# Side-chain replacements in a minibinder against a rhodanese domain

The target is the rhodanese domain of tRNA 2-selenouridine synthase from Chromohalobacter salexigens.

Target sequence: ALLERPLIDVRAPVEFARGALPGAVNLPLMDDAERHAVGIRYKEAGQGAAIALGERLVDGDLKARRVAAWRAFAERHPDAVIYCFRGGLRSRIAQQWLQEAGITLPRIQGGWKAMRQCVNAEIE

Starting binder: MSFVDRLIEILDEMNAPDLSDEEFDELLDRFEELFEEGDYGEDEDEVDDLAASFMANLLNRPLKKGDKKLYKKYFRRFDKIVERFLNQ

The two are predicted to dock like this:
């Protein structure tokens, strides 16, 4: 079942701390400060500007370090999955960055409905 | 308080120690009411991240107790909210 596989949670640490799926490991795409800055840009100039800022904030050596952490986890746990609530942008970007580094990990497809089905199966 | 601030408040209360099932149900009511009020001018990704935290807390509680009835109860409530929010 899905909950038996290692789960990579790419959300900012503060969101992870507020609630995370059992067994998930937080390997964030953006840290709390970066996520906060992107949120402000979203309010000022919309989604496109927020995405552009996020790409500037997590770039170069910083991006490489985060991808290396994901790579190290994926090498230890080849059955890992990247999860998201609605199949959102962050999990897709993380999967893309890993693929660019030569590592392919699946995303949870179908969003919360797929997760709901997996959890129901586990408790039975 | 902003929509996001109110959602964070609900999440902080969900993580309080020794929360009763009745208190947890009240938080679910407040979550539902918040989304029914609408006004999602916030960052959609931020709302999704916080909703994911809510879903995880909702799943963890009955899983921790091994309580299938609690799962069914909480999933039914949350399912309605997600369908409205995600237009599923």
């Amino acid at each position: 079942a899905l909950l038996e596989r290692p789960l990579i949670d790419v959300r900012a640490p503060v969101e992870f701390a507020r609630g995370a799926l059992p067994g998930a490991v937080n390997l964030p795409l953006m840290d709390d400060a970066e996520r906060h800055a992107v949120g402000i840009r979203y309010k000022e100039a919309g989604q496109g500007a927020a995405i552009a800022l996020g790409e500037r904030l997590v770039d170069g050596d910083l991006k490489a370090r985060r991808v290396a952490a994901w790579r190290a986890f994926a090498e230890r746990h080849p059955d890992a999955v990247i999860y998201c609530f609605r199949g959102g942008l962050r999990s897709r970007i993380a999967q893309q960055w890993l693929q660019e580094a030569g590592i392919t990990l699946p995303r949870i497809q179908g969003g919360w409905k797929a997760m709901r089905q997996c959890v129901n199966a586990e408790i039975e | 308080m902003s929509f996001v601030d109110r959602l964070i408040e609900i999440l902080d209360e969900m993580n309080a120690p020794d929360l009763s099932d009745e208190e947890f149900d009240e938080l679910l009511d407040r979550f539902e009411e918040l989304f029914e009020e609408g006004d999602y001018g916030e960052d959609e990704d931020e709302v999704d991240d916080l909703a994911a935290s809510f879903m995880a807390n909702l799943l963890n509680r009955p899983l921790k107790k091994g309580d299938k009835k609690l799962y069914k109860k909480y999933f039914r409530r949350f399912d309605k909210i997600v369908e409205r929010f995600l237009n599923q």

Nothing here has been measured: every structure and every effect on binding is a model's prediction.

## Trial 1: D48E

D48E, in helix 3, scores about level with the reference, the best design so far and here the starting binder. Asp48 forms a salt bridge with target Arg86, whereas the longer glutamate hydrogen-bonds to target Trp112. The binder shifts, and its Asp45 and Asp49 settle against Arg86, so gains and losses may cancel.

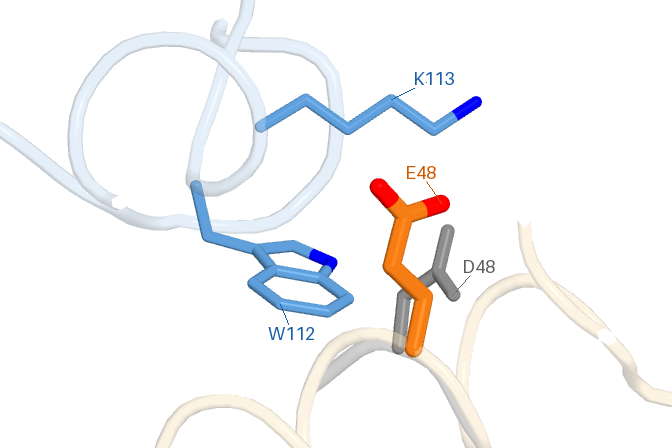
D48E near target Trp112 and Lys113, with the old binder overlaid on the new pose, the old side chain gray, the new one orange and target residues blue. Dashes in these pictures mark polar contacts in a single prediction; the text follows the consensus of the predictions, so the two can differ.

## Trial 2: F31L and E44A

With F31L in helix 2 and E44A in helix 3, the design is far less likely to bind, by the model. No reliable complex emerges. Alanine cannot keep Glu44's salt bridge to target Arg86, while Phe31 has no lasting target contact and may support the binder's fold. Either loss could be responsible.

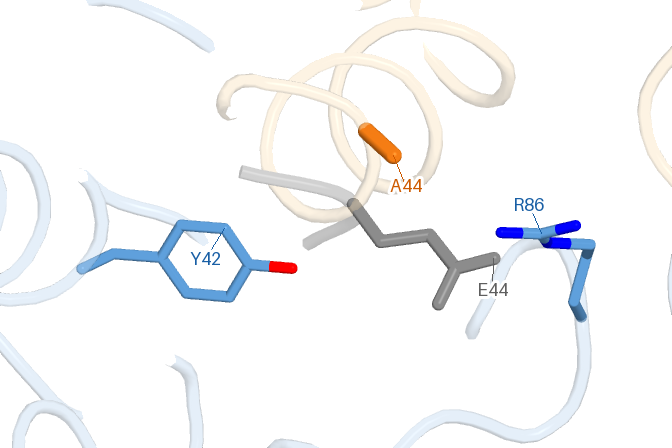
E44A, overlaid on the earlier pose, beside target Tyr42 and Arg86.

## Trial 3: E44W and D49R

E44W and D49R, both in helix 3, are expected to give a much weaker binder, which the model cannot place with confidence. In the reference, Glu44 pairs with target Arg86, and Asp49 with target Arg35 and Arg90. Asp49 also lies near target Glu15, a like charge, but its surroundings are mostly basic. Trading two acids for an indole and a cation probably spoils that match.

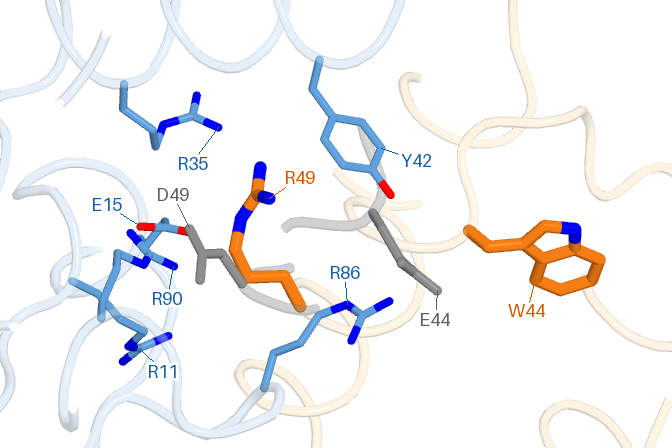
E44W and D49R among target Arg11, Glu15, Arg35, Tyr42, Arg86 and Arg90.

## Trial 4: L11F

The single helix 1 replacement L11F is far inferior by the score. Binder Leu11 rests against target Arg18, and the variant has no dependable pose. Phenylalanine is also hydrophobic, so the likely trouble is shape: a broad, rigid ring may not fit the leucine's space.

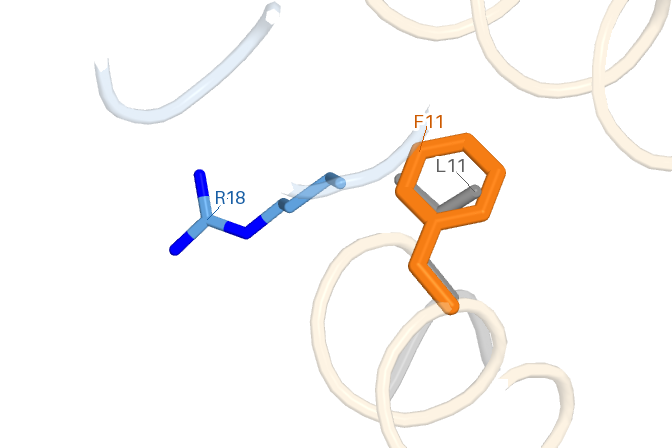
L11F, overlaid on the earlier pose, next to target Arg18.

## Trial 5: L11Q and D43R

By the model, L11Q with the loop replacement D43R makes binding far less likely. Glutamine puts a polar group where leucine meets target Arg18. Binder Asp43 pairs with target Arg35 and leans on target Tyr42, so reversing its charge plausibly brings repulsion. No trustworthy pose results, and the two effects cannot be separated.

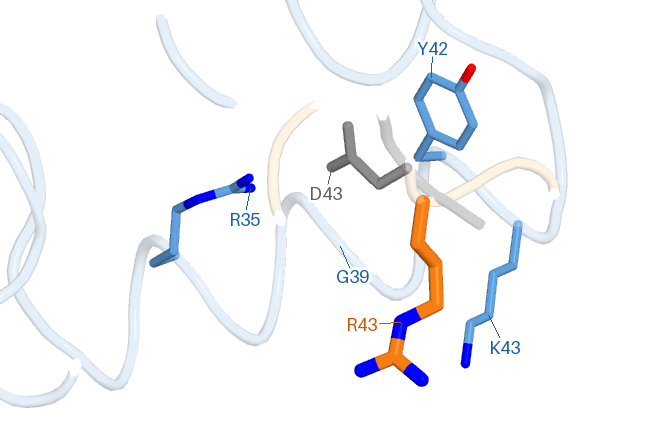
D43R, overlaid on the earlier pose, with target Arg35, Gly39, Tyr42 and Lys43.

## Trial 6: F75M and F85Y

The helix 4 pair F75M and F85Y is expected to make a stronger binder, and both enter the reference. Phe75 lies against target Trp112, Arg116, Val119 and Asn120; methionine keeps only Arg116. Binder position 85 has no persistent contact in either form, and binder Asp45 gains a hydrogen bond to the backbone of target Leu89. A flexible methionine might let the helix settle better, but neither replacement can be credited alone.

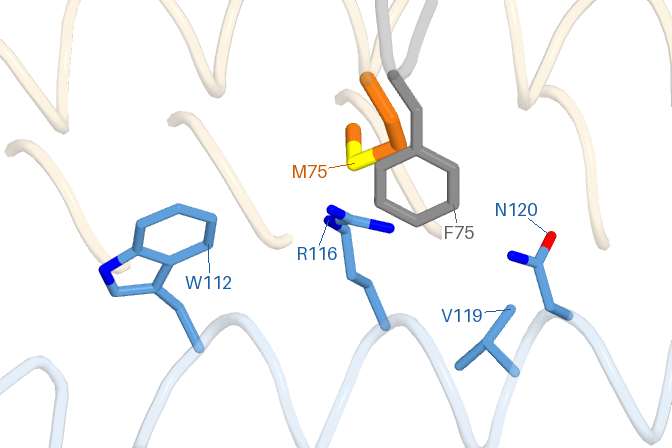
F75M with target Trp112, Arg116, Val119 and Asn120.

## Trial 7: V82H and Y85F

Combining V82H with the reversion Y85F gives a design inferior by the score. Val82, in helix 4, sits against target Phe85 and Trp112, whereas histidine only grazes Trp112. Binder position 85 still has no regular partner. The contacts point toward the histidine, although this pair does not isolate it.

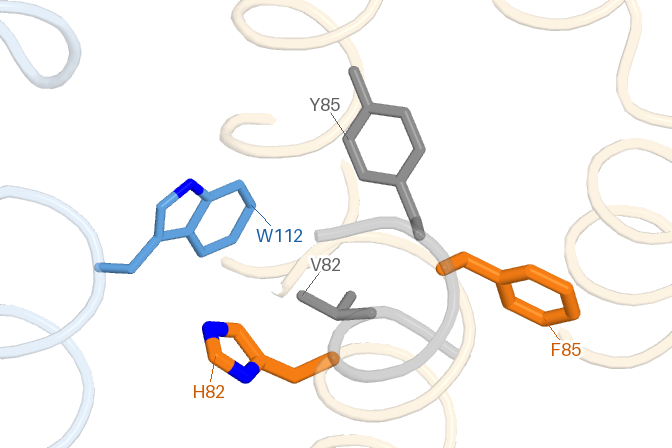
V82H and Y85F with target Trp112, the old binder overlaid on the new pose.

## Trial 8: D48I and E83W

D48I in helix 3 and E83W in helix 4 leave the design about as likely to bind, by the model. Their salt bridges to target Arg86 and Lys113, respectively, disappear. In a shifted pose, Ile48 meets target Trp112 and Trp83 finds no lasting partner. Binder Asp45 and Asp49 again move against Arg86, perhaps compensating. Neither replacement is kept.

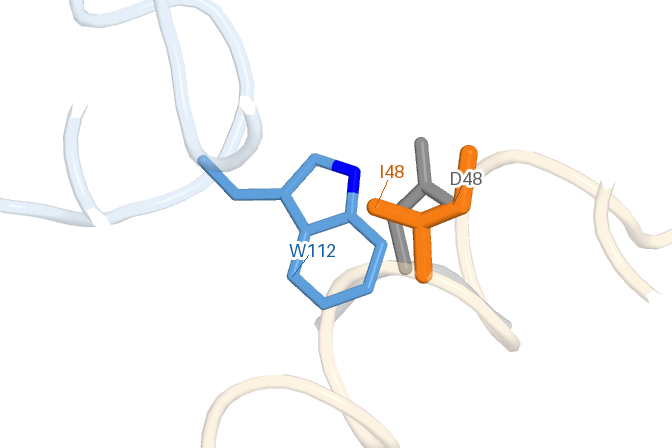
D48I beside target Trp112, the old binder overlaid on the new pose.

## Trial 9: D79K

A much weaker binder is expected from D79K, in helix 4. Asp79 forms a salt bridge with target Arg116; the lysine instead lies against target Ile123, and the binder moves. Placing a positive charge where an arginine had its acidic partner is the likely cost.

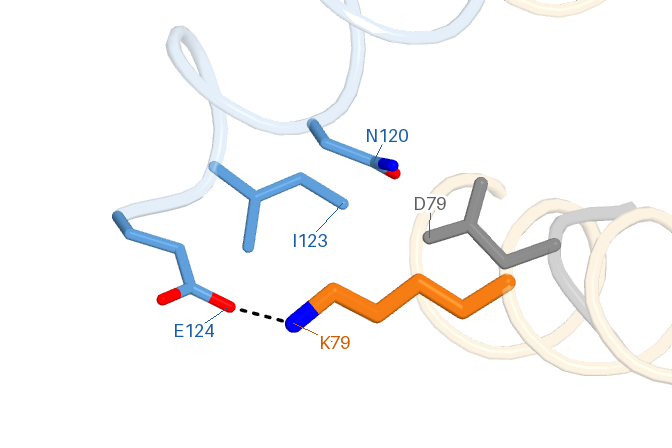
D79K with target Asn120, Ile123 and Glu124, the old binder overlaid on the new pose.

## Trial 10: D43M

The loop variant D43M is less likely to bind, by the model. Methionine keeps neither the salt bridge to target Arg35 nor the contact with target Tyr42, and the pose changes. This suggests that the acid is useful in itself, since removing it costs something even without a charge reversal.

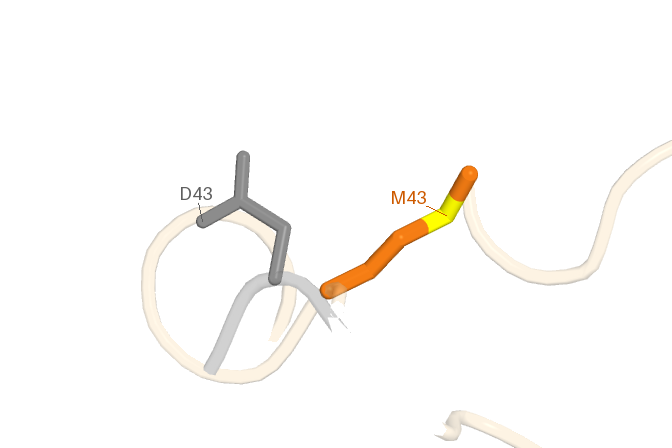
D43M, the old binder overlaid on the new pose, with no target residue near enough to draw.

## Trial 11: E42I

Next door, E42I makes little difference to the score and is not retained. Binder Glu42 only brushes target Tyr42 in the reference, and isoleucine makes no consistent contact. Although the binder shifts, this acid seems more dispensable than its neighbor.

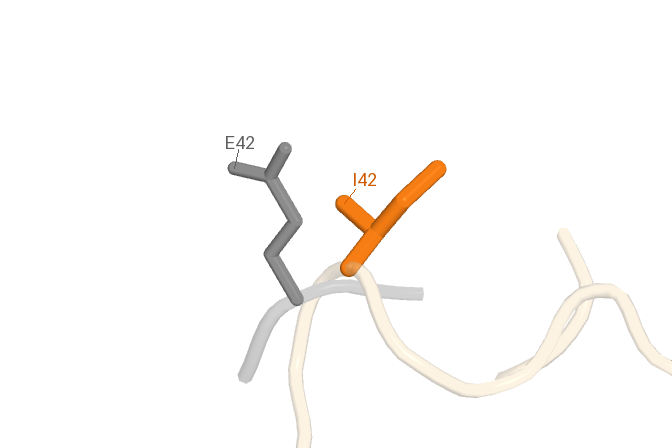
E42I, the old binder overlaid on the new pose, with no target residue in drawing range.

## Trial 12: N15E

N15E, in helix 1, is inferior by the score. Asn15 hydrogen-bonds to the backbone of target Arg18, a residue the glutamate hardly reaches. An amide can donate a hydrogen bond to a backbone carbonyl and a carboxylate cannot, which may explain why an acid disappoints even beside an arginine.

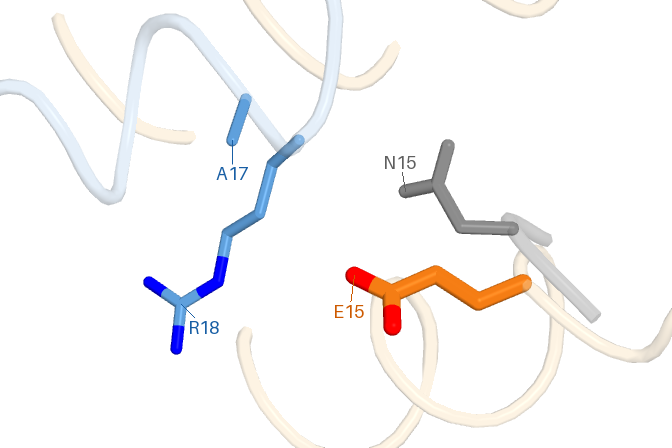
N15E beside target Ala17 and Arg18.

## Trial 13: V82H

On its own, V82H is expected to yield a weaker binder. Histidine stays against target Trp112 but loses valine's contact with target Phe85. This replacement could therefore account for trial 7 without the reversion, and the aromatic patch appears to prefer a compact, apolar partner.

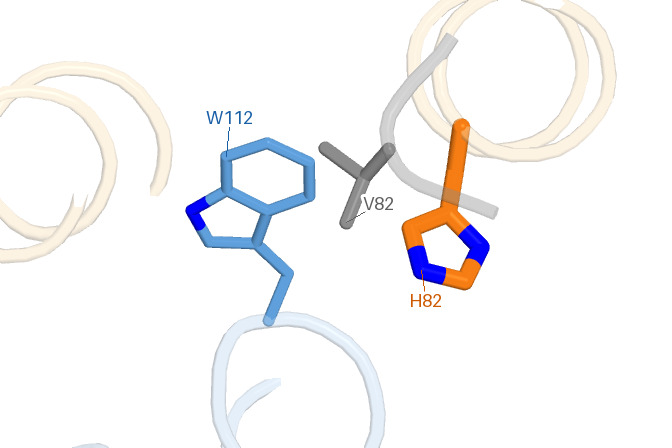
V82H against target Trp112, the old binder overlaid on the new pose.

## Trial 14: S2Y and S53W

S2Y near the N terminus and S53W in helix 3 make the design far less likely to bind, by the model, and no convincing pose is found. Ser2 has no regular target contact. Ser53 hydrogen-bonds to target Arg11 and the backbone of target Glu15, while nestling against Arg18 and Gly19. Tryptophan probably cannot fit there, though S2Y may contribute.

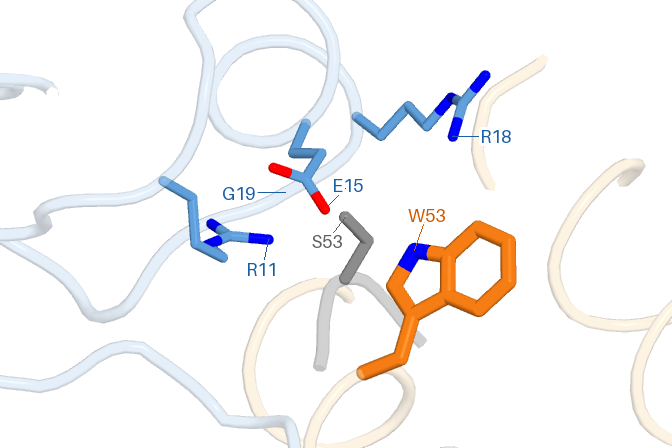
S53W among target Arg11, Glu15, Arg18 and Gly19.

## Trial 15: A52G and V82S

Together, A52G in helix 3 and V82S in helix 4 are comparable to the reference by the score, so it stands. Ala52 contacts target Arg11 and Phe85, while glycine only skims Phe85 and Trp112. Ser82 keeps target Trp112 but loses Phe85. New contacts, including a hydrogen bond from binder Asp48 to Trp112, may offset these losses.

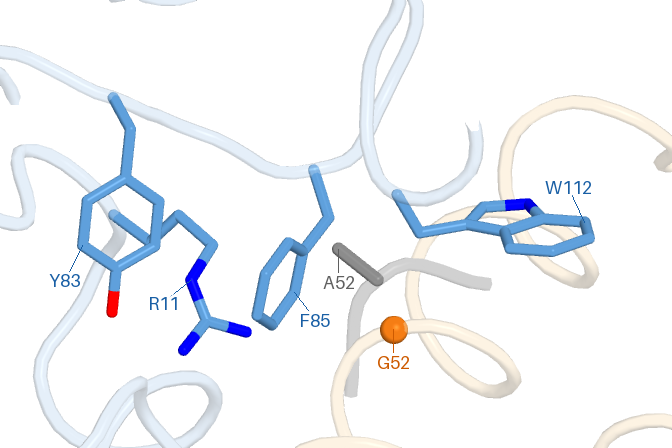
A52G with target Arg11, Tyr83, Phe85 and Trp112.

## Trial 16: A52G

A52G alone is superior by the score and joins the reference. Glycine again makes only glancing contact with target Phe85 and Trp112, but the binder repositions. Its Asn15 gains a hydrogen bond to the backbone of target Ala17, Asp43 a salt bridge to target Lys43, and Asp45 a hydrogen bond to target Tyr42.

Removing the methyl group may let helix 3 seat better, outweighing glycine's usual cost to a helix. The comparison with trial 15 also suggests that serine at 82 cancels the benefit, consistent with an apolar preference there.

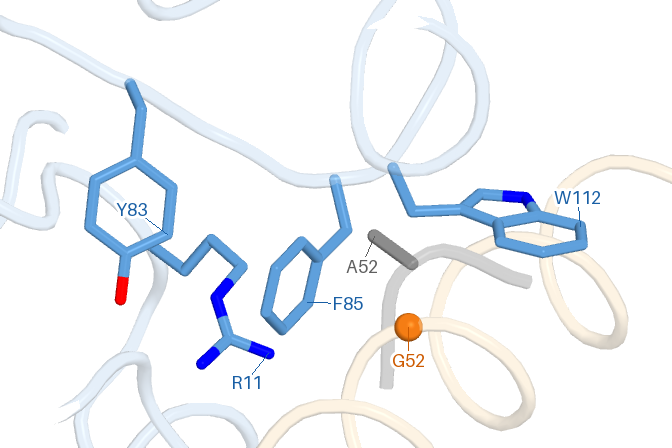
A52G beside target Arg11, Tyr83, Phe85 and Trp112.

## Trial 17: F54L

F54L, in helix 3, is expected to bind about as well as the reference and is not adopted. Neither side chain consistently reaches the target. Small rearrangements, such as binder Ala56 meeting target Gly19 and binder Ser53 losing hydrogen bonds, have no clear net effect.

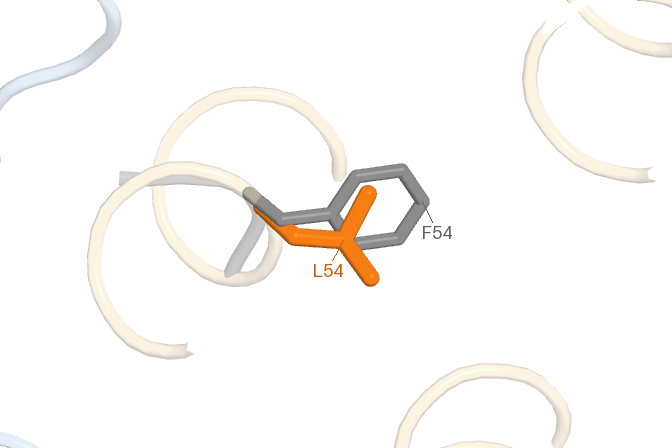
F54L, with no target residue close enough to draw.

## Trial 18: A56L and K72Y

The design carrying A56L in helix 3 and K72Y in helix 4 is far inferior by the score. Leu56 keeps alanine's contacts with target Ala20 and Leu21 and adds Gly19 and Phe85. Tyr72 keeps target Ile123 and adds a hydrogen bond to Glu124. However, binder Asp45, Asp48 and Asp49 lose interactions with target Tyr42, Trp112 and Arg11, respectively. Leucine may lever helix 3 out of place, but its effect is not isolated.

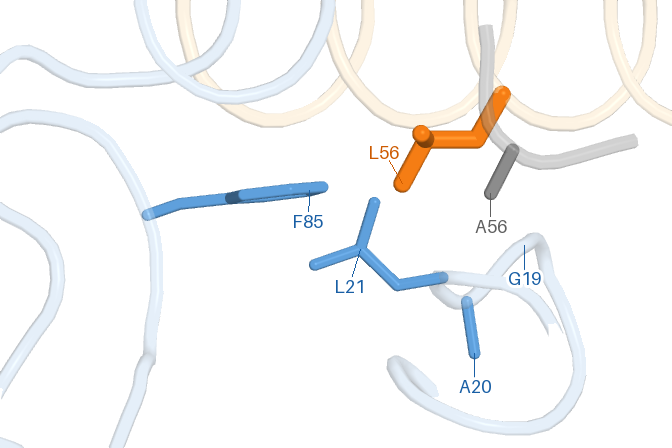
A56L against target Gly19, Ala20, Leu21 and Phe85.

## Trial 19: E9D

E9D, in helix 1, leaves the score essentially unchanged, and the reference stays. Neither acid has a lasting target partner, and the charge is conserved. The hydrogen bond from binder Asp45 to target Tyr42 disappears without evident cost.

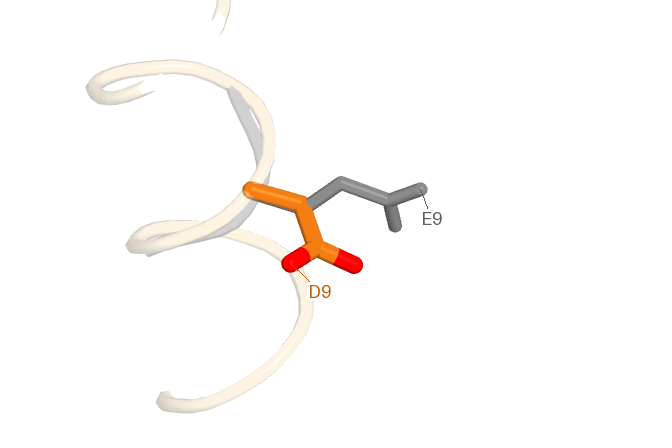
E9D, with no target residue close enough to draw.

## The final design: A52G, F75M and F85Y

The best design comes from trial 16. It is far superior to the start by the score, and its interface is predicted with confidence.

Final binder: MSFVDRLIEILDEMNAPDLSDEEFDELLDRFEELFEEGDYGEDEDEVDDLAGSFMANLLNRPLKKGDKKLYKKYMRRFDKIVERYLNQ

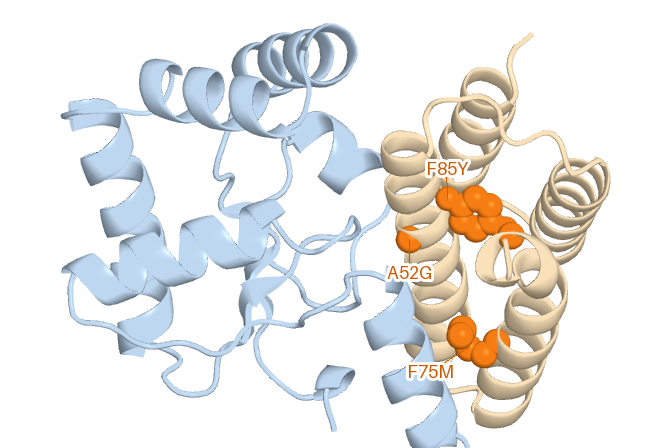
The final complex, with the target pale blue, the binder pale orange and the replacements A52G, F75M and F85Y as orange spheres.

## What the predictions favor

The predictions favor acids facing the target's basic residues. The clearest cases are binder Asp79, paired with target Arg116, and Asp43, finally paired with target Lys43. Binder Glu46 and Asp49 add salt bridges to target Arg86 and Arg11.

Along target Ala17 to Ala20, the modelled interface uses backbone hydrogen bonds from binder Asn15, Ser53, Asn57 and Asn60, with Leu11 against target Arg18. Small residues appear to suit this face of helix 3: glycine at 52 and, on evidence from paired replacements only, serine at 53 and alanine at 56.

Apolar packing completes the interface. Binder Met55, Phe78, Val82, Tyr85 and Leu86 surround target Trp112, while binder Tyr71 and Met75 cover target Val119 and Ile123. Binder positions 9, 42, 48 and 54 tolerate the replacements tried.

Within the binder, the predictions argue against lysine at 79, loss of the acid at 43, glutamate at 15, phenylalanine at 11 and polar residues at 82. Less certainly, they also disfavor removing the acids at 44 and 49 or adding bulk at 53 and 56.